# Shaping a minibinder against a short-chain dehydrogenase

The target is a short-chain dehydrogenase. Its site consists of a largely hydrophobic helical stretch, dotted with basic residues, and the loops and short helices nearby.

Target sequence: MTTALITGTTAGLGAAFARRLARDGHDLVLVARDRQRLERQAVELHDRHGVSASVLAADLTRDDGIAAVEERLADPARPVGLLVNNAGFGQPGRYLQVPVADELRMLRLHCEAVLRLTSAAVPGMRRRGRGAVINVASVAAFAPRGTYGASKAWVVQFTQGAAADLRGEGVRLMALCPGFVRTEFHRRAGMSTGNIPGWMWLDADKVVATALRDLARGRTVSVPDARYKALLGVTRLVPRNALGGLTSRAGRSYGPGREGPDGQDGQDGQDGHDSRKKAD

Starting sequence of the 92-residue, four-helix binder: MTLEEFLKELKEKLSKAKNKEEFLEVLMKEFAKFYKEHNDDDDDDLEELLDEFYEAMKEFFEDFSGNFDEYLPEFVEEFIDMLEEFLKFFFQ

Here is the predicted structure of the unmutated complex.
């Protein structure tokens, strides 16, 4: 289990996965749209950690992009032992205030790509009796947060179901559900991103460490960290009919033109550089 | 009872807790009562929800590095503030 393939690897949580897995001695396949950024990342990881890091430039909102990564994952001569499906967008906006075409592109990236890439990787892992898949979702999976939340809920349910179907075969599948994730960029710049309270921000390296630990323990859902686990527990115990005062303002944060960081799901673990997708 | 009234009462009751174990007992009891007030008595999920919440809170306290008893008033205040802010975010 020496090769890991990571989608959305050039920024945020994807970059943190790449750094940690390289540090741990994994060879890497780095997947993102920007070939030049990938090439620079591959050189840096090799120089720092002495691992092989190959580049696969692909647009996972397109069929030919997904197909290219499927082919790499299915190649028995170059087995992948760990797949991290991290590529994604944040898409702040209310239902019907986001163009349907943009929502469809998000669903292809969040759901179709995850399904297809997982389905391409798992057969080889089963034959070897060893392998793992981390599907990056969000705490938004557990909230009524539009199509974005629904897409992340799909990832959680898909991952849990697939894990159950593969039990006992040496293949581990886990959904990673982070909250807001602060990157080195945010920490260095000291930037505040919108109205997100400071206590809600997670350190990307700690999120990755927690994810890998939960994966090793056989968890099928990881919610880093204990603060988000406790807070999610509260949301399940609070009756919705008691939320009147709070919910009367809930939808305004989603409005078009109000660009929150990736719909409050720890934006840097997804394709956070993707503002041009809103122009389509 | 509204969520705002519940959180105010919860804050008052939690402030009387003498240690982590009593804090957790009060917390589970009060959330169970609040849940039952707004749901049918036949809801079979409550015990499972409370068990999961309890375990998450235990893990949260393991990450807490301070002496709980010395920080109790500040901790209760911050905890209630965190709940309110998160619920606004989560259901917003």
């Amino acid at each position: 289990m020496t090769t890991a393939l990571i989608t959305g690897t050039t920024a945020g949580l994807g970059a943190a996965f790449a750094r940690r897995l390289a540090r741990d001695g994994h060879d890497l396949v780095l997947v993102a749209r920007d070939r030049q950024r990938l090439e620079r990342q591959a050189v840096e990881l090799h120089d720092r950690h002495g691992v092989s890091a190959s580049v696969l430039a692909a647009d996972l909102t397109r069929d030919d992009g997904i197909a290219a990564v499927e082919e790499r994952l299915a190649d028995p001569a170059r087995p992948v032992g760990l797949l991290v499906n991290n590529a994604g967008f944040g898409q702040p906006g209310r239902y019907l205030q986001v163009p349907v075409a943009d929502e469809l592109r998000m669903l292809r990236l969040h759901c179709e790509a995850v399904l297809r890439l997982t389905s391409a990787a798992v057969p080889g892992m089963r034959r070897r009796g060893r392998g793992a898949v981390i599907n990056v979702a969000s705490v938004a999976a557990f909230a009524p947060r539009g199509t974005y939340g629904a897409s992340k809920a799909w990832v959680v349910q898909f991952t849990q179901g697939a894990a159950a179907d593969l039990r006992g075969e040496g293949v581990r599948l886990m959904a990673l559900c982070p909250g807001f994730v602060r990157t080195e960029f945010h920490r260095r710049a000291g930037m505040s991103t919108g109205n997100i309270p400071g206590w809600m921000w997670l350190d990307a390296d700690k999120v990755v460490a927690t994810a890998l630990r939960d994966l090793a323990r056989g968890r099928t859902v990881s919610v880093p960290d204990a603060r988000y686990k406790a807070l999610l527990g509260v949301t399940r115990l609070v009756p919705r009919n008691a939320l009147g005062g709070l919910t009367s303002r809930a939808g305004r944060s989603y409005g078009p033109g109000r660009e929150g960081p990736d719909g409050q799901d720890g934006q840097d673990g997804q394709d956070g550089h993707d503002s041009r997708k809103k122009a389509d | 009872m509204t969520l705002e009234e519940f959180l105010k009462e919860l804050k008052e009751k939690l402030s009387k807790a003498k240690n982590k174990e009593e804090f957790l007992e009060v917390l589970m009891k009060e959330f169970a009562k609040f849940y039952k007030e707004h749901n049918d008595d036949d809801d079979d999920d409550l015990e499972e929800l409370l068990d999961e919440f309890y375990e998450a809170m235990k893990e949260f306290f393991e990450d807490f590095s301070g002496n709980f008893d010395e920080y109790l008033p500040e901790f209760v205040e911050e905890f209630i503030d965190m709940l309110e802010e998160f619920l606004k975010f989560f259901f917003q």

All structures and binding outcomes here are computed, and none comes from an experiment. Each candidate is made from the current lead and compared with it, beginning with the starting design. Residues named with numbers up to 92 are the binder's, and higher numbers are the target's.

## Helix 3 and its neighbors

With E59→R and F86→L, does the binder become less sticky toward the target? Yes, it is predicted to be far less sticky, and neither change is kept.

In the current lead, E59 on helix 3 forms a salt bridge with target K229, while F86 on helix 4 nestles among M200, Y228, L231 and T235. Arginine could repel K229, and leucine could leave a gap. However, the candidate cannot be placed reliably on the target, so both explanations rest on the old contacts.

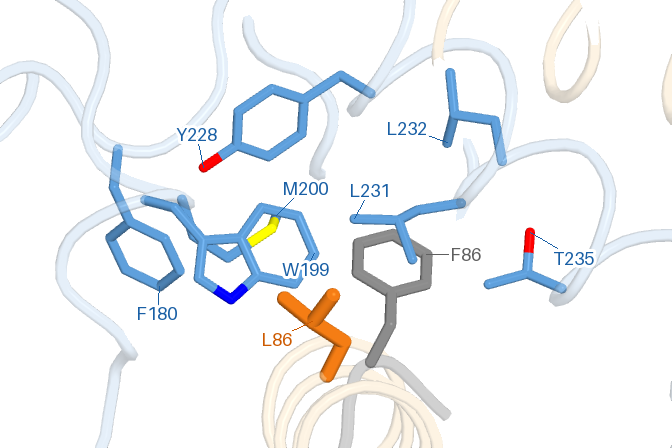
F86→L is shown near target M200, Y228, L231 and T235, with the old side chain gray, the new one orange and target residues blue. Only one of the repeated predictions is pictured each time, with dashes for its possible hydrogen bonds; a bond that most other predictions lack is treated as absent in the text.

Would one expect the candidate with F34→I and F60→N to bind less well than the current lead? No, comparable binding is expected, and the lead stays.

On helix 2, I34 trades target P239 for V238 and L243 while keeping A242, so its partners remain nonpolar. On helix 3, F60 lies against R227, whereas N60 hydrogen-bonds to the backbone of A226 and R227. The new contacts may simply offset the lost ones.

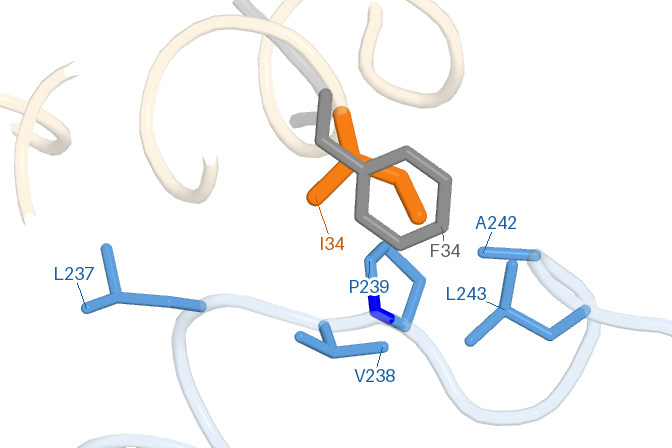
F34→I is shown beside target V238, P239, A242 and L243.

Does the candidate with L49→F and M82→F bind less well than the current lead? Yes, its predicted binding is far weaker, and it is dropped.

On helix 3, F49 gives up leucine's contact with target R236 and reaches G233 and V234. On helix 4, M82 rests against W199, but F82 meets I196, P197, M200 and L231 instead. The binder shifts, and its F31 and L50 lose target L237, suggesting that one or both rings are too bulky for the original fit.

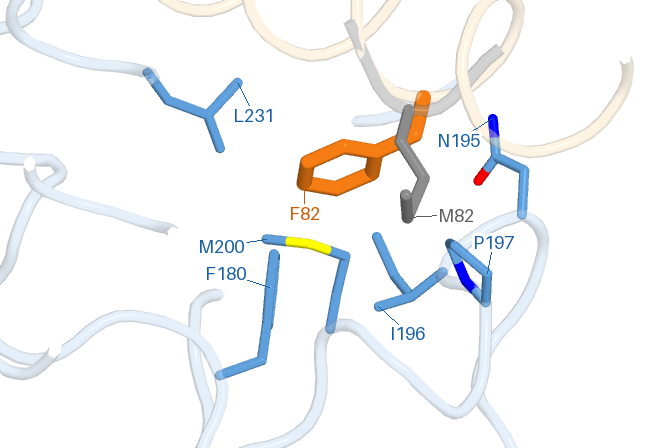
M82→F is shown near target I196, P197, M200 and L231, with the old binder overlaid on the new pose.

## Helix 4 and the surrounding contacts

What do E85→D and K88→N do to the binder's affinity? They raise predicted affinity greatly, and this candidate becomes the current lead.

Both sit on helix 4. K88 touches target L246 but holds a positive charge near R249, whereas neutral N88 lies against S248. The shorter D85 keeps glutamate's hydrogen bond to W199 and adds packing with P197 and W199. Less repulsion and a closer fit could both contribute.

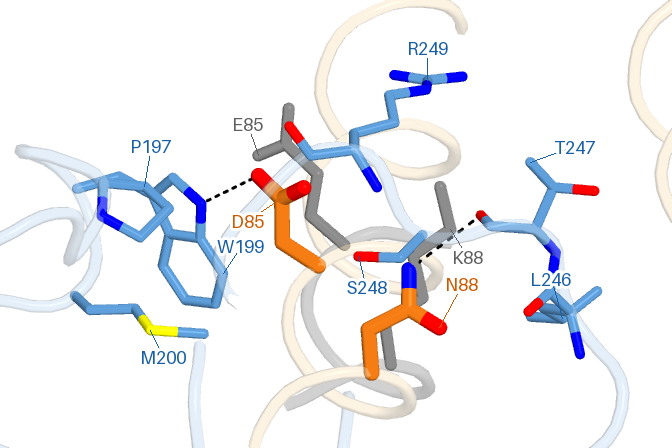
E85→D and K88→N are shown with target P197, W199, L246, S248 and R249.

Would A56→K with F89→V be a gain or a loss for binding? It is a predicted loss, so the current lead stays.

Small A56 on helix 3 fits against target K229 and A230. Lysine touches only K229, an unpromising partner for another positive charge. On helix 4, V89 keeps I196 and M200 and gains F180 and Y254, but loses P197 and a backbone hydrogen bond with R145. Either change could be responsible.

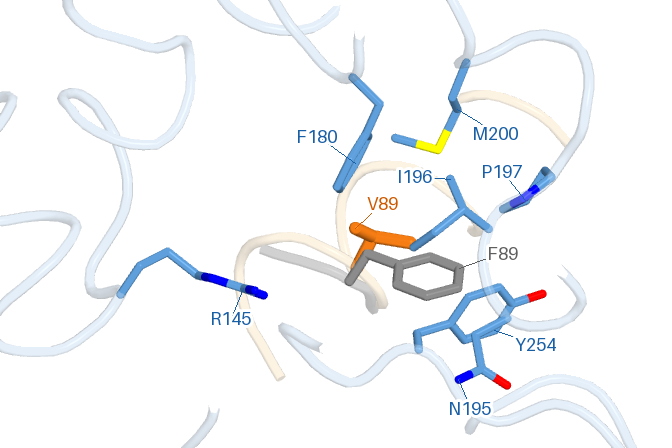
F89→V is shown among target R145, F180, I196, P197, M200 and Y254.

Could H38→F and M82→D weaken the interaction? Yes, they are predicted to weaken it greatly, and both are discarded.

On helix 2, F38 keeps histidine's contact with target P239 and adds A242. D82 still touches W199 but loses methionine's contact with L231, and the binder shifts. The likelier culprit is aspartate, because a charge is costly to shield from water among hydrophobic residues.

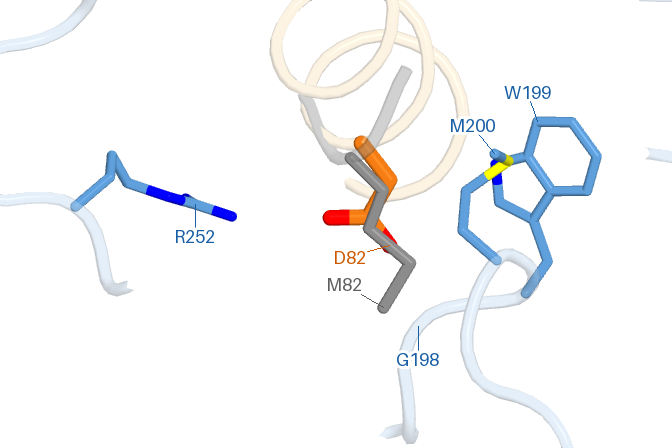
M82→D is shown near target W199 and M200, with the old binder overlaid on the new pose.

## The target's loops

With L3→F and N88→K, does the binder become less sticky? Yes, it is modelled as far less sticky, and the current lead stands.

On helix 1, F3 keeps target V238 and L246, adds L243, and exchanges packing with A242 for a hydrogen bond between backbones. Restoring K88 again puts a positive charge near R249. This fits the idea that repulsion there is costly, although the larger ring at position 3 may share the blame.

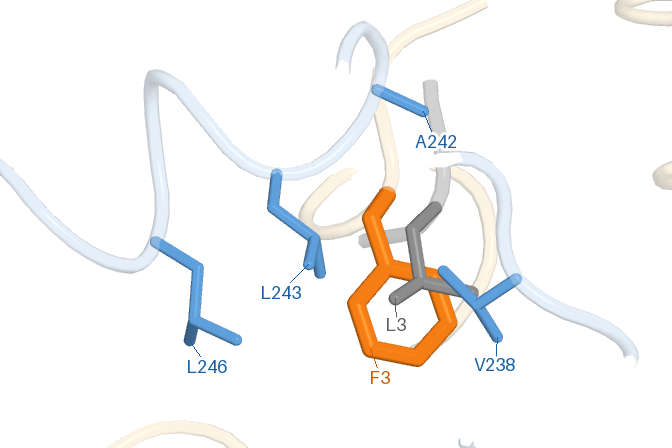
L3→F is shown with target V238, A242, L243 and L246.

Would one expect E84→D with D85→Y to bind less well than the current lead? Yes, weaker binding is expected, and the pair is dropped.

On helix 4, D84 preserves the salt bridge with target R249 but no longer reaches L246. Y85 touches A250, giving up aspartate's contacts with P197 and W199, including the hydrogen bond. The binder also shifts, perhaps because tyrosine cannot fit where the short acid sits.

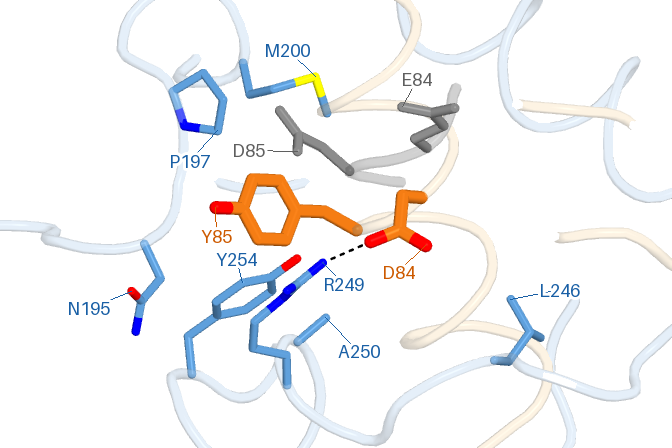
E84→D and D85→Y are shown near target P197, L246, R249 and A250.

Does the candidate with E84→I and N88→G bind less well than the current lead? Yes, it is predicted to bind less well and is not kept.

I84 touches target R249 but cannot form glutamate's salt bridge. G88 loses asparagine's contact with S248 and only grazes Y254. Either loss could matter beside this polar stretch of loop, and glycine may also loosen the binder's helix.

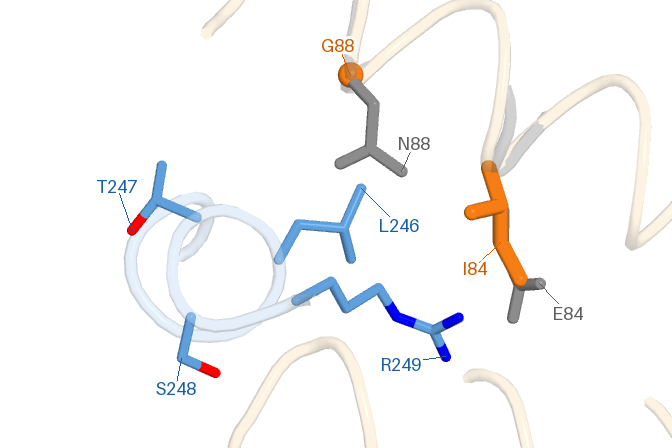
E84→I and N88→G are shown beside target L246, T247, S248 and R249.

What do L7→F and F89→Y do to affinity? They lower the computed affinity, so neither carries forward.

On helix 1, F7 touches target L246 just as leucine does. Y89 keeps the backbone hydrogen bond with R145 but leaves I196, P197 and M200 to lie against R145 and F180. Its hydroxyl may suit the original nonpolar patch poorly, though an effect of F7 cannot be excluded.

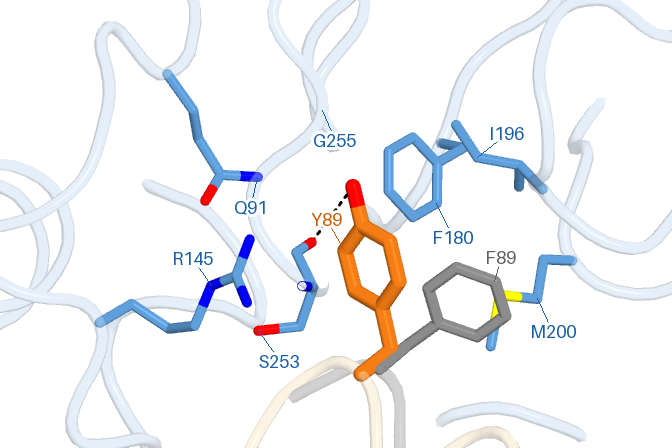
F89→Y is shown with target R145, F180, I196 and M200.

Would F34→W with F89→L be a gain or a loss? Neither is predicted, and the current lead remains.

W34 keeps target V238 and P239 and adds A242. L89 loses I196 and P197, but retains M200 and the backbone hydrogen bond with R145, and gains packing and a backbone hydrogen bond with Y254. Keeping both M200 and R145 may distinguish leucine from valine and tyrosine, although each comes with a different partner change.

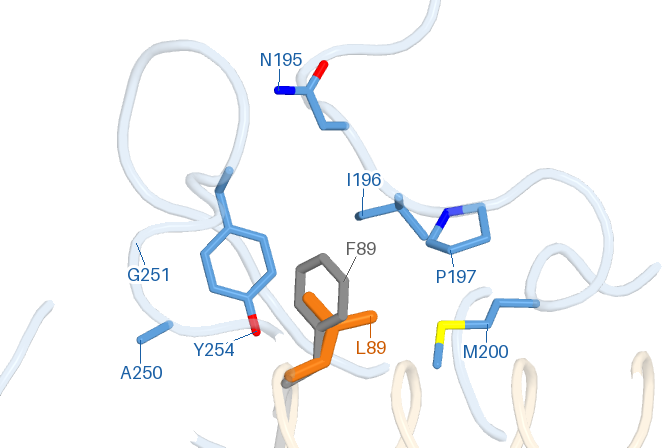
F89→L is shown near target I196, P197, M200 and Y254.

## Around the target helix from A226 to L237

Could F60→W and F61→M weaken the interaction? That is unlikely, as they are predicted to strengthen it, and this candidate becomes the current lead.

On helix 3, W60 touches the same target residues as phenylalanine: A226, R227 and A230. Position 61 has no consistent target contact before or after, while nearby F53 gains A230. The broader ring may cover the surface better, or methionine may adjust the binder's own packing, but the contacts do not settle the cause.

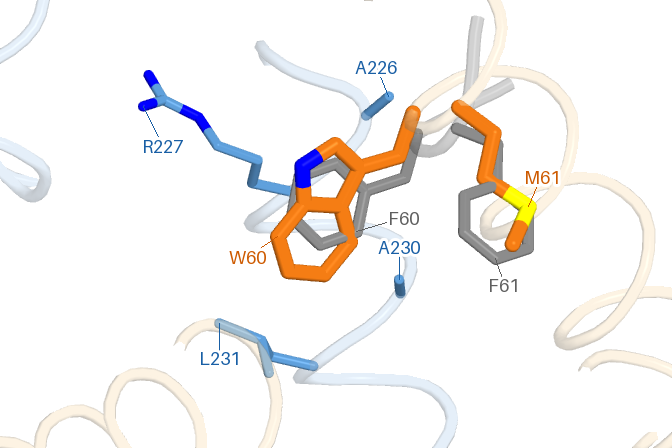
F60→W and F61→M are shown with target A226, R227, A230 and L231.

With E59→L and F90→I, does the binder become less sticky? Yes, it is predicted to be far less sticky, and both changes are discarded.

L59 loses the salt bridge with target K229 and only brushes A226. On helix 4, F90 reaches V139, F180 and Y228, whereas I90 meets just A143. Binder D85 also loses its hold on W199. The missing charge pair and missing ring are both plausible causes.

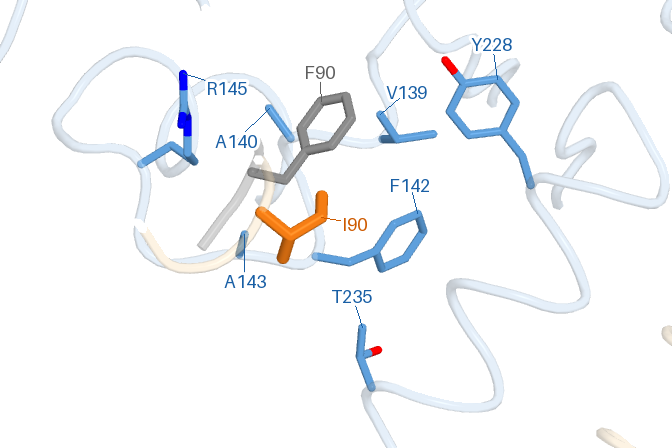
F90→I is shown among target V139, F142, A143 and Y228.

Would one expect H38→N with L49→R to bind less well than the current lead? No, similar binding is expected, and the lead is unchanged.

N38 keeps the contact with target P239. R49 loses leucine's contact with L237 but stays against R236 and hydrogen-bonds to its backbone. That bond may offset the lost packing and the repulsion between the arginines.

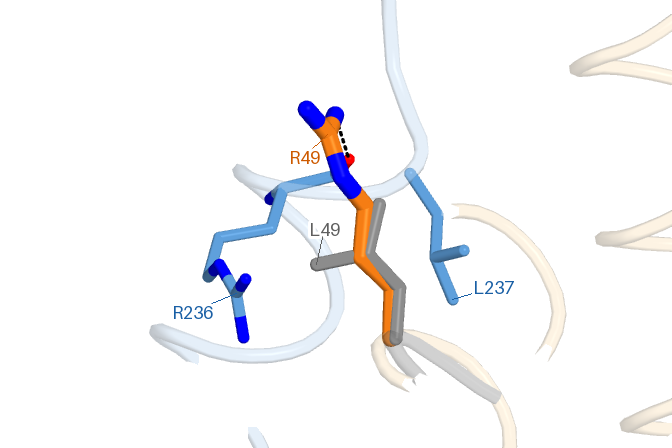
L49→R is shown beside target R236 and L237.

## The whole interface

The best design carries F60→W, F61→M, E85→D and K88→N. It is predicted to bind far better than the starting design, with a confidently modelled interface.

Final sequence: MTLEEFLKELKEKLSKAKNKEEFLEVLMKEFAKFYKEHNDDDDDDLEELLDEFYEAMKEWMEDFSGNFDEYLPEFVEEFIDMLEDFLNFFFQ

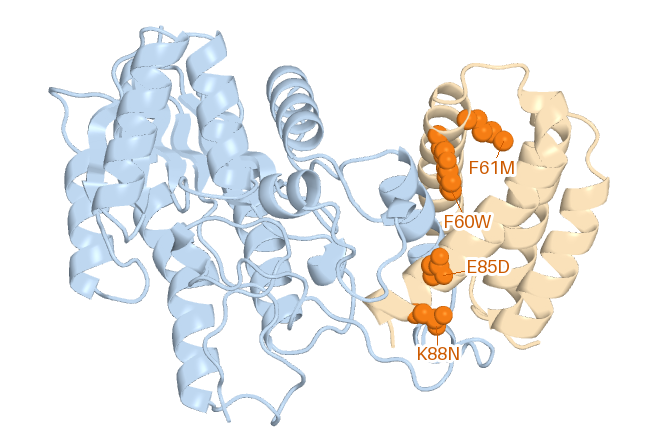
The final complex is shown with the target pale blue, the binder pale orange and the side chains that differ from the start as orange spheres.

The predictions favor a broad hydrophobic face. Binder F31, F53 and L83 cover the target helix around V234, while L3 and F34 meet V238. On helix 4, the rings of F86, F89, F90 and F91 reach nonpolar patches, and flexible M82 lies against W199. On helix 3, small A56 is favored, as is W60 together with M61.

Around that face, they favor acids facing the target's basic residues: E52 by R236, E59 by K229, and E84 and D85 near R249, with D85 also hydrogen-bonding to W199. Position 88 fares best with neutral, polar asparagine. Positions 34 and 38 appear more tolerant.

Because the changes come in pairs, individual warnings remain inferences. Still, the predictions argue against lysine at 56 or 88, removing the acid at 59 or 84, a bulky ring at 82 or 85, aspartate at 82, and trading the rings at 86 or 90 for smaller side chains.